The surface this nanobody covers is mostly helix. A tryptophan, a proline and a few small hydrophobic residues sit among charged side chains, and a loop from much later in the chain lies alongside. It belongs to a YdhG-like domain-containing protein from the Terrabacteria group.

The target sequence: MQSRAADVDAYLAEVPTERWPVLVALRDRCRAALPGYEEGMAHGMPSYARRGIVAVAWASQKRYVSLYVMEAEVVDGHREELAASGASVGKGCIRFAGPEKIDLALVDRLLRATATSATALC

The starting nanobody: QVQLQESGGGLVQAGGSLRLSCAASAAISSFLAMGWYRQAPGKERAAAAAAVSSGLTKAADSVKGRFTISRDNAKNTVYLQMNSLKPEDTAVYYCAAMGYYSVVYDYWGQGTQVTVSS

In silico complex, binder last:
Amino acid sequence: MQSRAADVDAYLAEVPTERWPVLVALRDRCRAALPGYEEGMAHGMPSYARRGIVAVAWASQKRYVSLYVMEAEVVDGHREELAASGASVGKGCIRFAGPEKIDLALVDRLLRATATSATALC
Amino acid sequence: QVQLQESGGGLVQAGGSLRLSCAASAAISSFLAMGWYRQAPGKERAAAAAAVSSGLTKAADSVKGRFTISRDNAKNTVYLQMNSLKPEDTAVYYCAAMGYYSVVYDYWGQGTQVTVSS
Repeated sequence: MQSRAADVDAYLAEVPTERWPVLVALRDRCRAALPGYEEGMAHGMPSYARRGIVAVAWASQKRYVSLYVMEAEVVDGHREELAASGASVGKGCIRFAGPEKIDLALVDRLLRATATSATALC
Repeated sequence: QVQLQESGGGLVQAGGSLRLSCAASAAISSFLAMGWYRQAPGKERAAAAAAVSSGLTKAADSVKGRFTISRDNAKNTVYLQMNSLKPEDTAVYYCAAMGYYSVVYDYWGQGTQVTVSS
């Protein structure tokens, strides 16, 4: 669901109370793993960018939670783990079939790989 | 195994207040979240409020401004302050907890009845 929220705080105020704790956790993991990235809203989604380039975004969708990891090599390096967790994986887009299917430990690993890869490209 | 025990329910007149307590058998600082759910007769159980370990809270729209969730980590207790109670708030109230790596509420109390008379 694309949101018209001005910032991530406003976005989280819109989500259903049942989903809210997991989405707050997802936000917290992004902030912790992506130091030096700017949190904001891109294409109606909470996003994390460095030097104006979005590296990670996520969204609470009607039937799933999306996590976008823009570096395809990071996603490709974790495909077996993602499949084992039951996530649907497209090009740079990871879909959990609801907040109850999110694997936060795997999310942490994807986020750390993103931060390491982006640093190496500098 | 975590055990949750609710207390503080009872009968109250409309417009009144109640404070529910939920004592946990483990440190509540170790949970991703704790919450209060309620189930009115003939209805599905629904979230009333939630609190995350960072201290942020959220209340459902139906109780926003009237219900406040809070935590006391030293006492391993979560509270629900219910003000301006209405007959439609009549329900069994359940405390629930979500483990740090769990994205579902794995732990539930047995429930405490709140009855609001008109």

Every structure and binding outcome here comes from prediction, and none has been measured. Residues are numbered sequentially along each chain, with no antibody numbering scheme. Each candidate makes one or two swaps in the running best, which begins as the starting nanobody and is replaced only when a candidate is predicted to beat it.

We begin in the binder's CDR2 with L56R. Versus the running best, this variant is probably an equally good binder. The leucine rests against the target's W20. Arginine keeps that contact and adds a salt bridge to the target's D9, but it also brings its positive charge near the target's R27. Attraction and repulsion may roughly cancel, and the leucine stays.

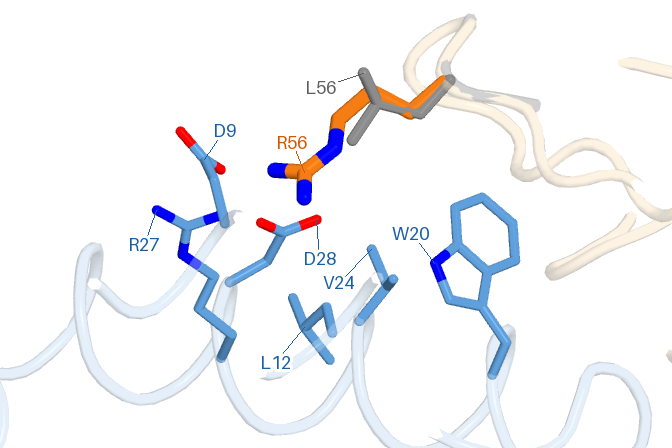
L56R near the target's D9, W20 and R27, with the old side chain in gray, the new one in orange and target residues in blue. Throughout, dashed lines are the polar contacts of just the one model drawn; a bond that most other predictions lack is treated as absent in the text.

Carrying Y100F/Y101H in CDR3, the binder is probably no stronger or weaker than the running best. Both tyrosines only graze the target's R29, with Y100 also brushing its L104, and neither replacement makes a lasting contact. There seems to be little to lose here, and the swaps are set aside.

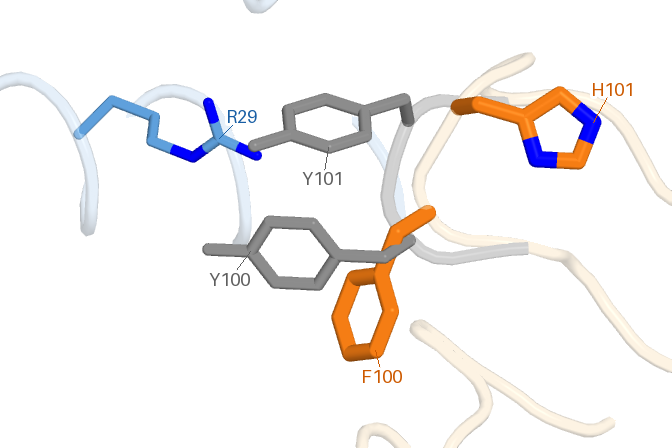
Y100F/Y101H with the target's R29.

Next is K58E, in CDR2. Of the running best and this variant, the better predicted binder is the running best, by a wide margin. The lysine hydrogen-bonds to the backbone of the target's A13 and lies along its T17 and W20. With glutamate, no reliable pose emerges. A carboxylate cannot donate that hydrogen bond, and its negative charge may be unwelcome beside backbone carbonyls and a tryptophan ring.

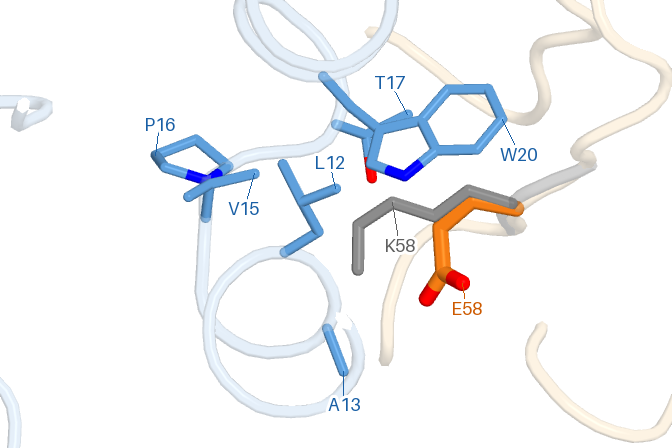
K58E laid onto the earlier design's pose, near the target's A13, T17 and W20.

With A50F in CDR2, the binder plausibly binds the target less well. Alanine touches only the target's W20, while phenylalanine also reaches its T17 and P21. Meanwhile the binder's framework residue A47 loses touch with T17. The ring may be crowding an already close fit, so touching more residues need not help.

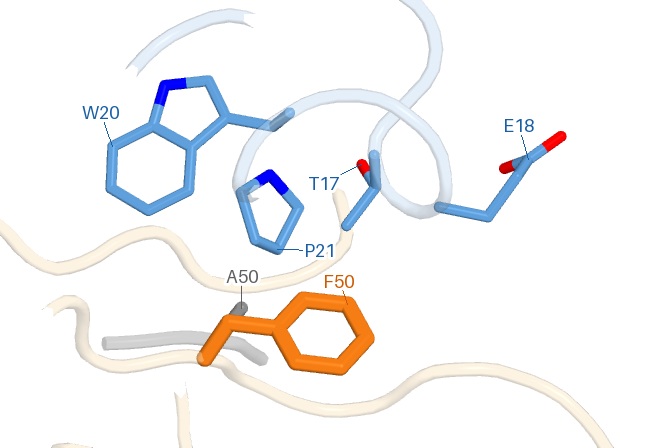
A50F with the target's T17, W20 and P21.

For A50Y, we'd expect binding to be weaker than the running best's. Tyrosine reaches the same target residues as phenylalanine. Hydrogen bonds to the target's D28 and R29 appear elsewhere, but the binder's A33 leaves P21, and its A47 loses both T17 and a backbone hydrogen bond to E18. An aromatic ring again seems hard to accommodate, and alanine stays.

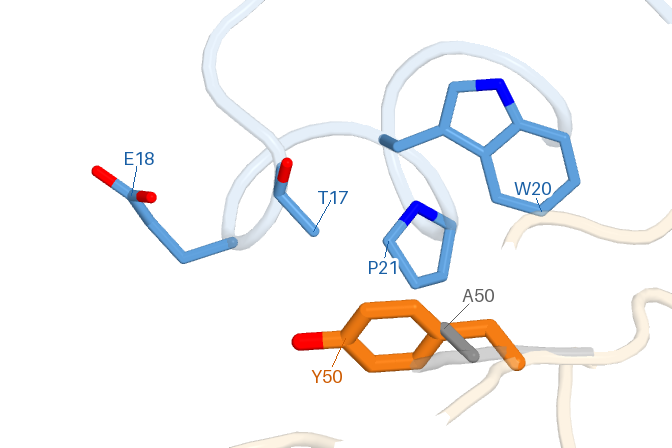
A50Y with the target's T17, E18, W20 and P21.

Versus the running best, the CDR3 variant M98L is probably the stronger binder. Methionine touches the target's V22, whereas leucine sits against its P21 and V24. The binder's L32, in CDR1, now reaches the target's D28, and its L56 reaches D9 and L12, though some contacts with P21 and E18 go. The shorter, branched side chain may let the binder settle more snugly on the helices. M98L joins the running best.

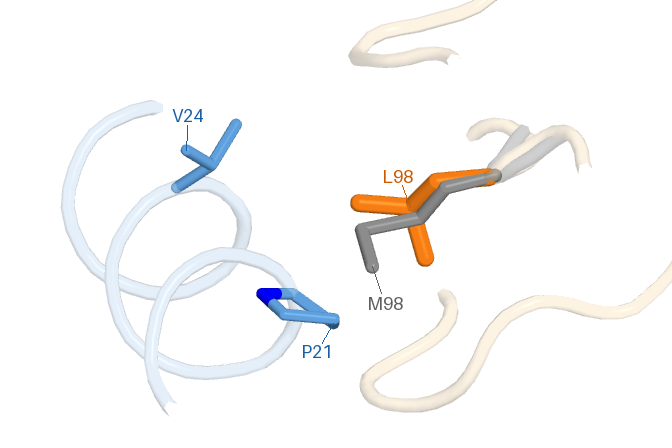
M98L with the target's P21 and V24, the old binder laid onto the new pose.

Carrying V103T/Y105Q in CDR3, the binder is probably much weaker than the running best. Its V103 nestles against the target's V22, E100 and L104, and its Y105 covers P21. Neither polar replacement holds a steady contact. The pose shifts, undoing the contacts that the binder's L32 and L56 just gained. Losing nonpolar surface is a likely cause, though we can't divide the blame between the swaps.

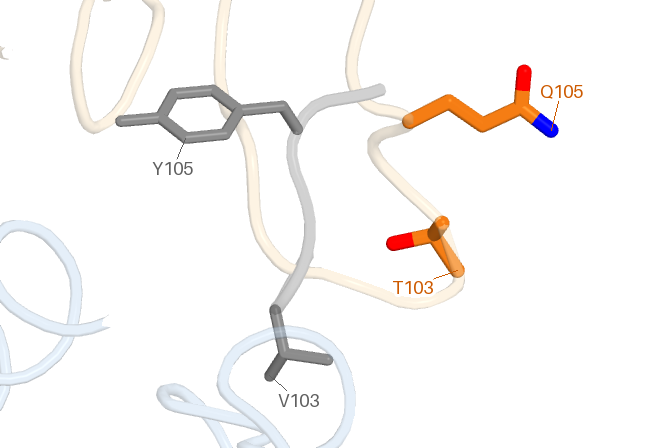
V103T/Y105Q, the old binder laid onto the new pose, with no target residue close enough to draw.

Of the running best and the A50L/Y100D variant, the better predicted binder is the running best. Like the aromatics, leucine at 50 spreads from the target's W20 to its T17 and P21. The binder's Y100 now lies against the target's D28, and aspartate gives up that contact, perhaps repelled by the like charge. The pose shifts too, and either swap could be responsible.

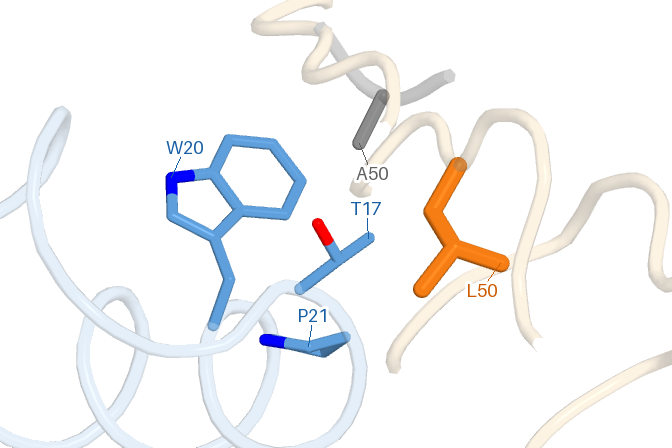
A50L with the target's T17, W20 and P21.

With Y100G/Y105F in place, the binder plausibly binds about as well as before. Glycine trades the tyrosine's contact with the target's D28 for a backbone hydrogen bond to its R29. Phenylalanine covers the target's P21 just as tyrosine does, which suggests the hydroxyl is dispensable. Gains and losses elsewhere appear to balance, and the pair is not kept.

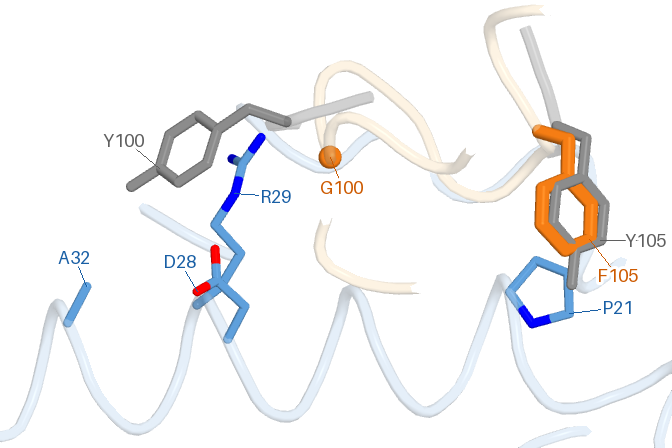
Y100G/Y105F with the target's P21, D28 and R29.

For V52Y in CDR2, we'd expect binding to be far weaker than the running best's. Valine touches the target's W20, and tyrosine adds its V24. But the binder's A47 loses the target's E18, and its K58 no longer rests on A13. The large ring may prop that side of the interface open, although these changes look modest for so large a drop.

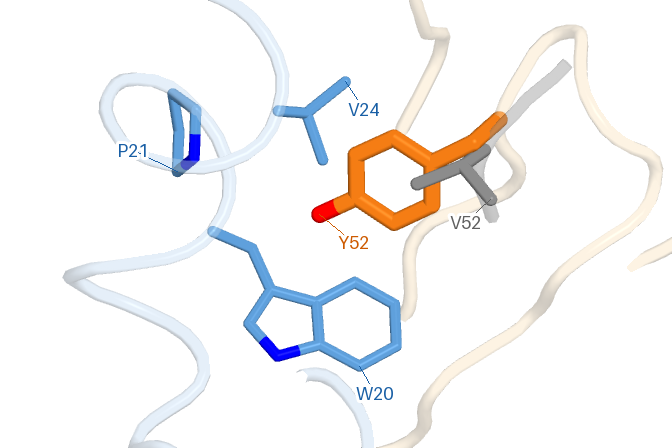
V52Y with the target's W20, P21 and V24.

Versus the running best, the CDR3 variant G99S/Y105F is probably the stronger binder. Neither glycine nor serine at 99 holds any contact with the target, phenylalanine stays on its P21, and the binder's A47 lets go of E18. The contacts don't explain the gain. Serine might steady the loop, being less flexible than glycine, but neither swap is tested alone. Both are carried forward.

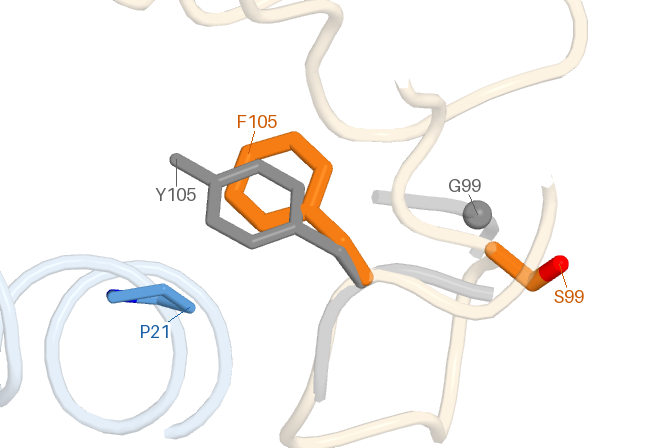
G99S/Y105F with the target's P21.

Carrying V104L in CDR3, the binder is probably far weaker than the running best. Valine and leucine both touch the target's E100, yet the pose moves. The binder's L32 comes away from the target's V24 and D28, and its L56 from D9, while its A47 moves onto T17 and E18. A single extra carbon may be enough to tip the binder out of its seat.

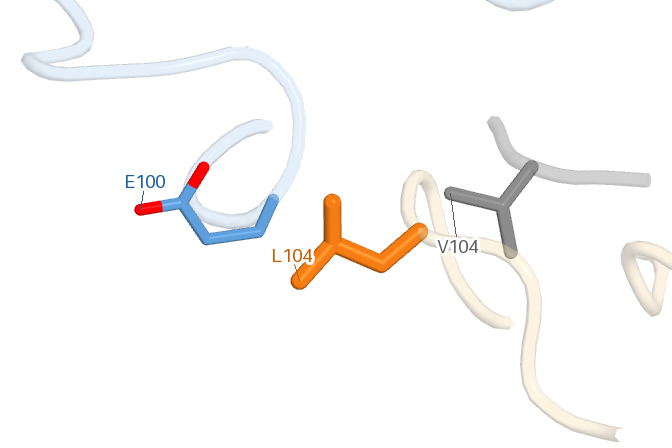
V104L with the target's E100.

Of the running best and the L56M/V103F variant, the running best is predicted to bind much better. Methionine at 56 leaves the target's D9 and L12 for its W20 and V24. Phenylalanine at 103 meets the target's I102 in place of V22, E100 and L104. In the shifted pose, the binder's L32 also loses its hold on the helix. The ring may be too big for the valine's niche, but the methionine could share the blame.

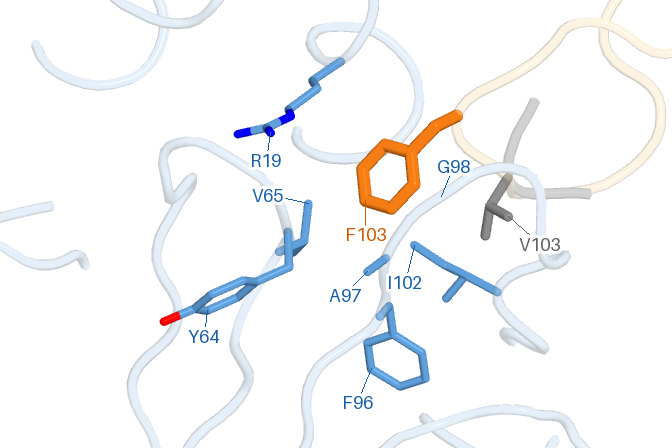
V103F near the target's R19, F96 and I102, the old binder laid onto the new pose.

With L98F in place, the binder plausibly binds far less well. Leucine sits on the target's P21, while phenylalanine finds no stable contact. Once more the pose shifts, and the binder's L32 and L56 lose contacts. Since leucine is favored over both methionine and phenylalanine, shape seems to matter here beyond being hydrophobic.

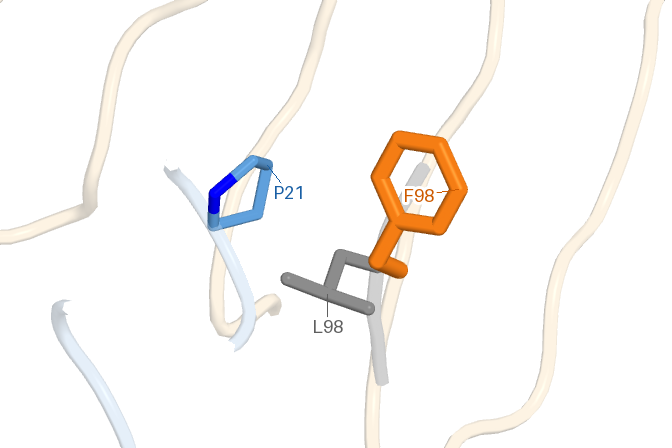
L98F with the target's P21, the old binder laid onto the new pose.

For L56K, we'd expect binding to be much weaker than the running best's. Like the earlier arginine, lysine forms a salt bridge with the target's D9, touches W20 and comes close to the positive R27. Why would arginine break even and lysine not? One possibility is that the leucine has more to lose now, having settled against the target's D9 and L12 since M98L. The two charged swaps are made in different designs, so they can't be compared directly.

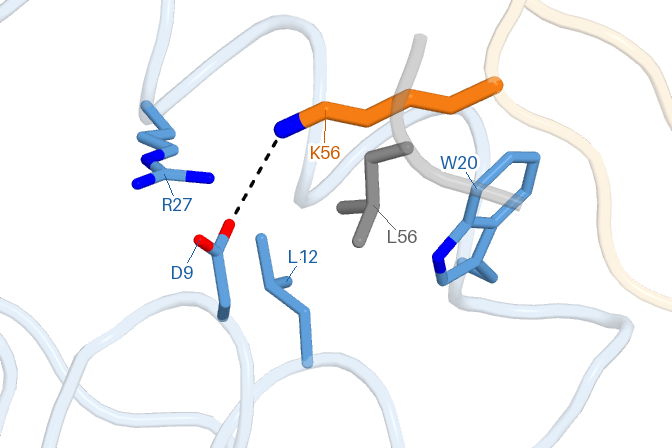
L56K with the target's D9, L12, W20 and R27.

Versus the running best, the K58L variant is probably the stronger binder. Lysine's hydrogen bonds to the backbone of the target's A13 and V15 disappear, and leucine tucks against its L12, A13 and W20. The binder's A47 gains contact with W20 as its V52 loses it. This recasts the glutamate result: the site apparently needs neither a positive charge nor those hydrogen bonds, and the likelier problem there is a negative charge in a spot that suits a nonpolar group. K58L is kept.

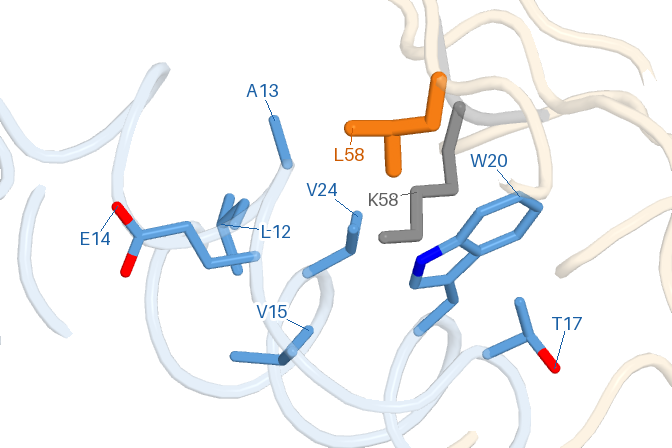
K58L with the target's L12, A13, V15, T17 and W20.

Carrying A50I/F105W, the binder is probably on par with the running best. Isoleucine touches only the target's W20, as alanine does, and tryptophan stays on its P21, while the binder's L56 loses L12. So position 50 can take some extra bulk, at least in this pairing. Unlike phenylalanine, tyrosine and leucine, isoleucine does not extend to the target's T17 and P21, which may be why it is tolerated. Neither swap is adopted.

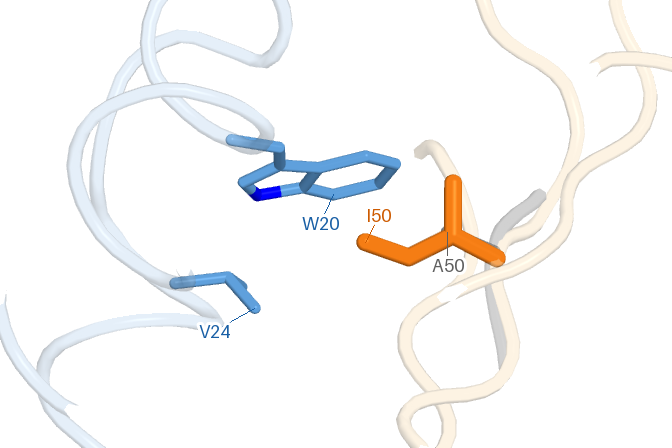
A50I with the target's W20 and V24.

Between the running best and the Y101E/V103A variant, the predictions favor neither. The binder's Y101 by now hydrogen-bonds to the target's R29 and lies against its L104 and A105, whereas glutamate only skims R29 and L104. Alanine at 103 keeps the target's V22, forms a backbone-to-backbone hydrogen bond with it and reaches P99. Together with a new backbone hydrogen bond from the binder's Y100 to R29, this may make up for the losses. The running best stands.

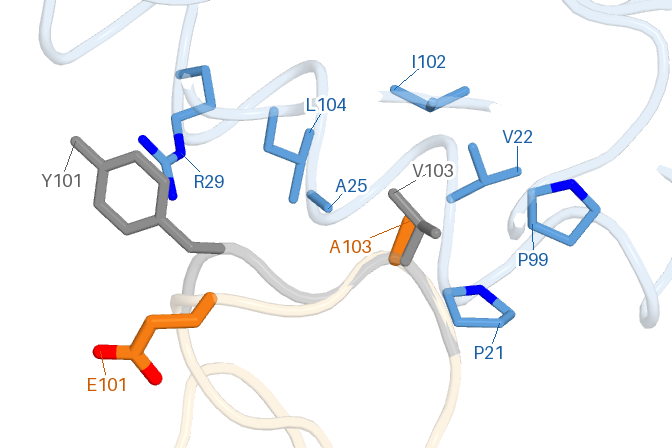
Y101E/V103A with the target's V22, R29, P99 and L104.

The best design overall carries K58L/M98L/G99S/Y105F. It is predicted to bind far better than the starting nanobody, and its interface is modelled with confidence.

Its sequence: QVQLQESGGGLVQAGGSLRLSCAASAAISSFLAMGWYRQAPGKERAAAAAAVSSGLTLAADSVKGRFTISRDNAKNTVYLQMNSLKPEDTAVYYCAALSYYSVVFDYWGQGTQVTVSS

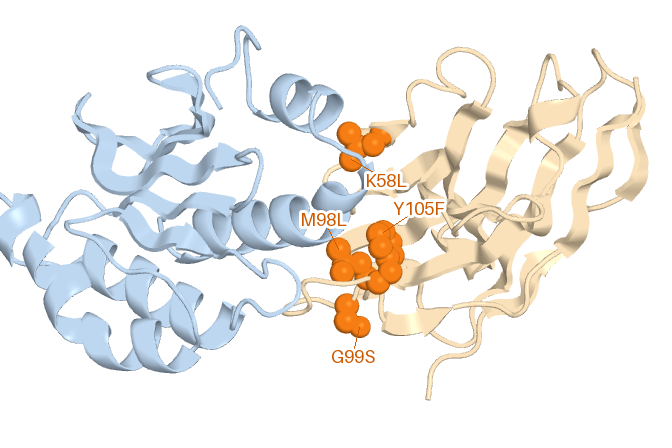
The final complex, with the target in pale blue, the binder in pale orange and the side chains that differ from the start as orange spheres.

What the predictions favor on this target is a close, nonpolar fit around its W20 and P21. On the W20 side, that means leucines at binder positions 56 and 58, covering the target's L12 and its neighbors, with compact residues at 50 and 52. Over P21, they favor leucine at 98 and an aromatic ring at 105, and serine at 99 comes along with the phenylalanine there. Small nonpolar residues suit 103 and 104, where the binder meets the target's V22 and the loop around E100. The binder's L32 is never swapped, but its contact with the target's D28 disappears in every shifted pose that is predicted to bind worse. Binder positions 100 and 101 look more forgiving.

The predictions argue against aromatic rings at binder positions 50, 52 and 98, extra length at 104 and a negative charge at 58. Paired swaps also cast doubt on a large ring at 103 and on making 103 and 105 polar together. A salt bridge from 56 to the target's D9 brings no predicted gain, perhaps because the target's R27 is so close. Throughout, they favor side chains that fit the available space and leave the rest of the binder seated.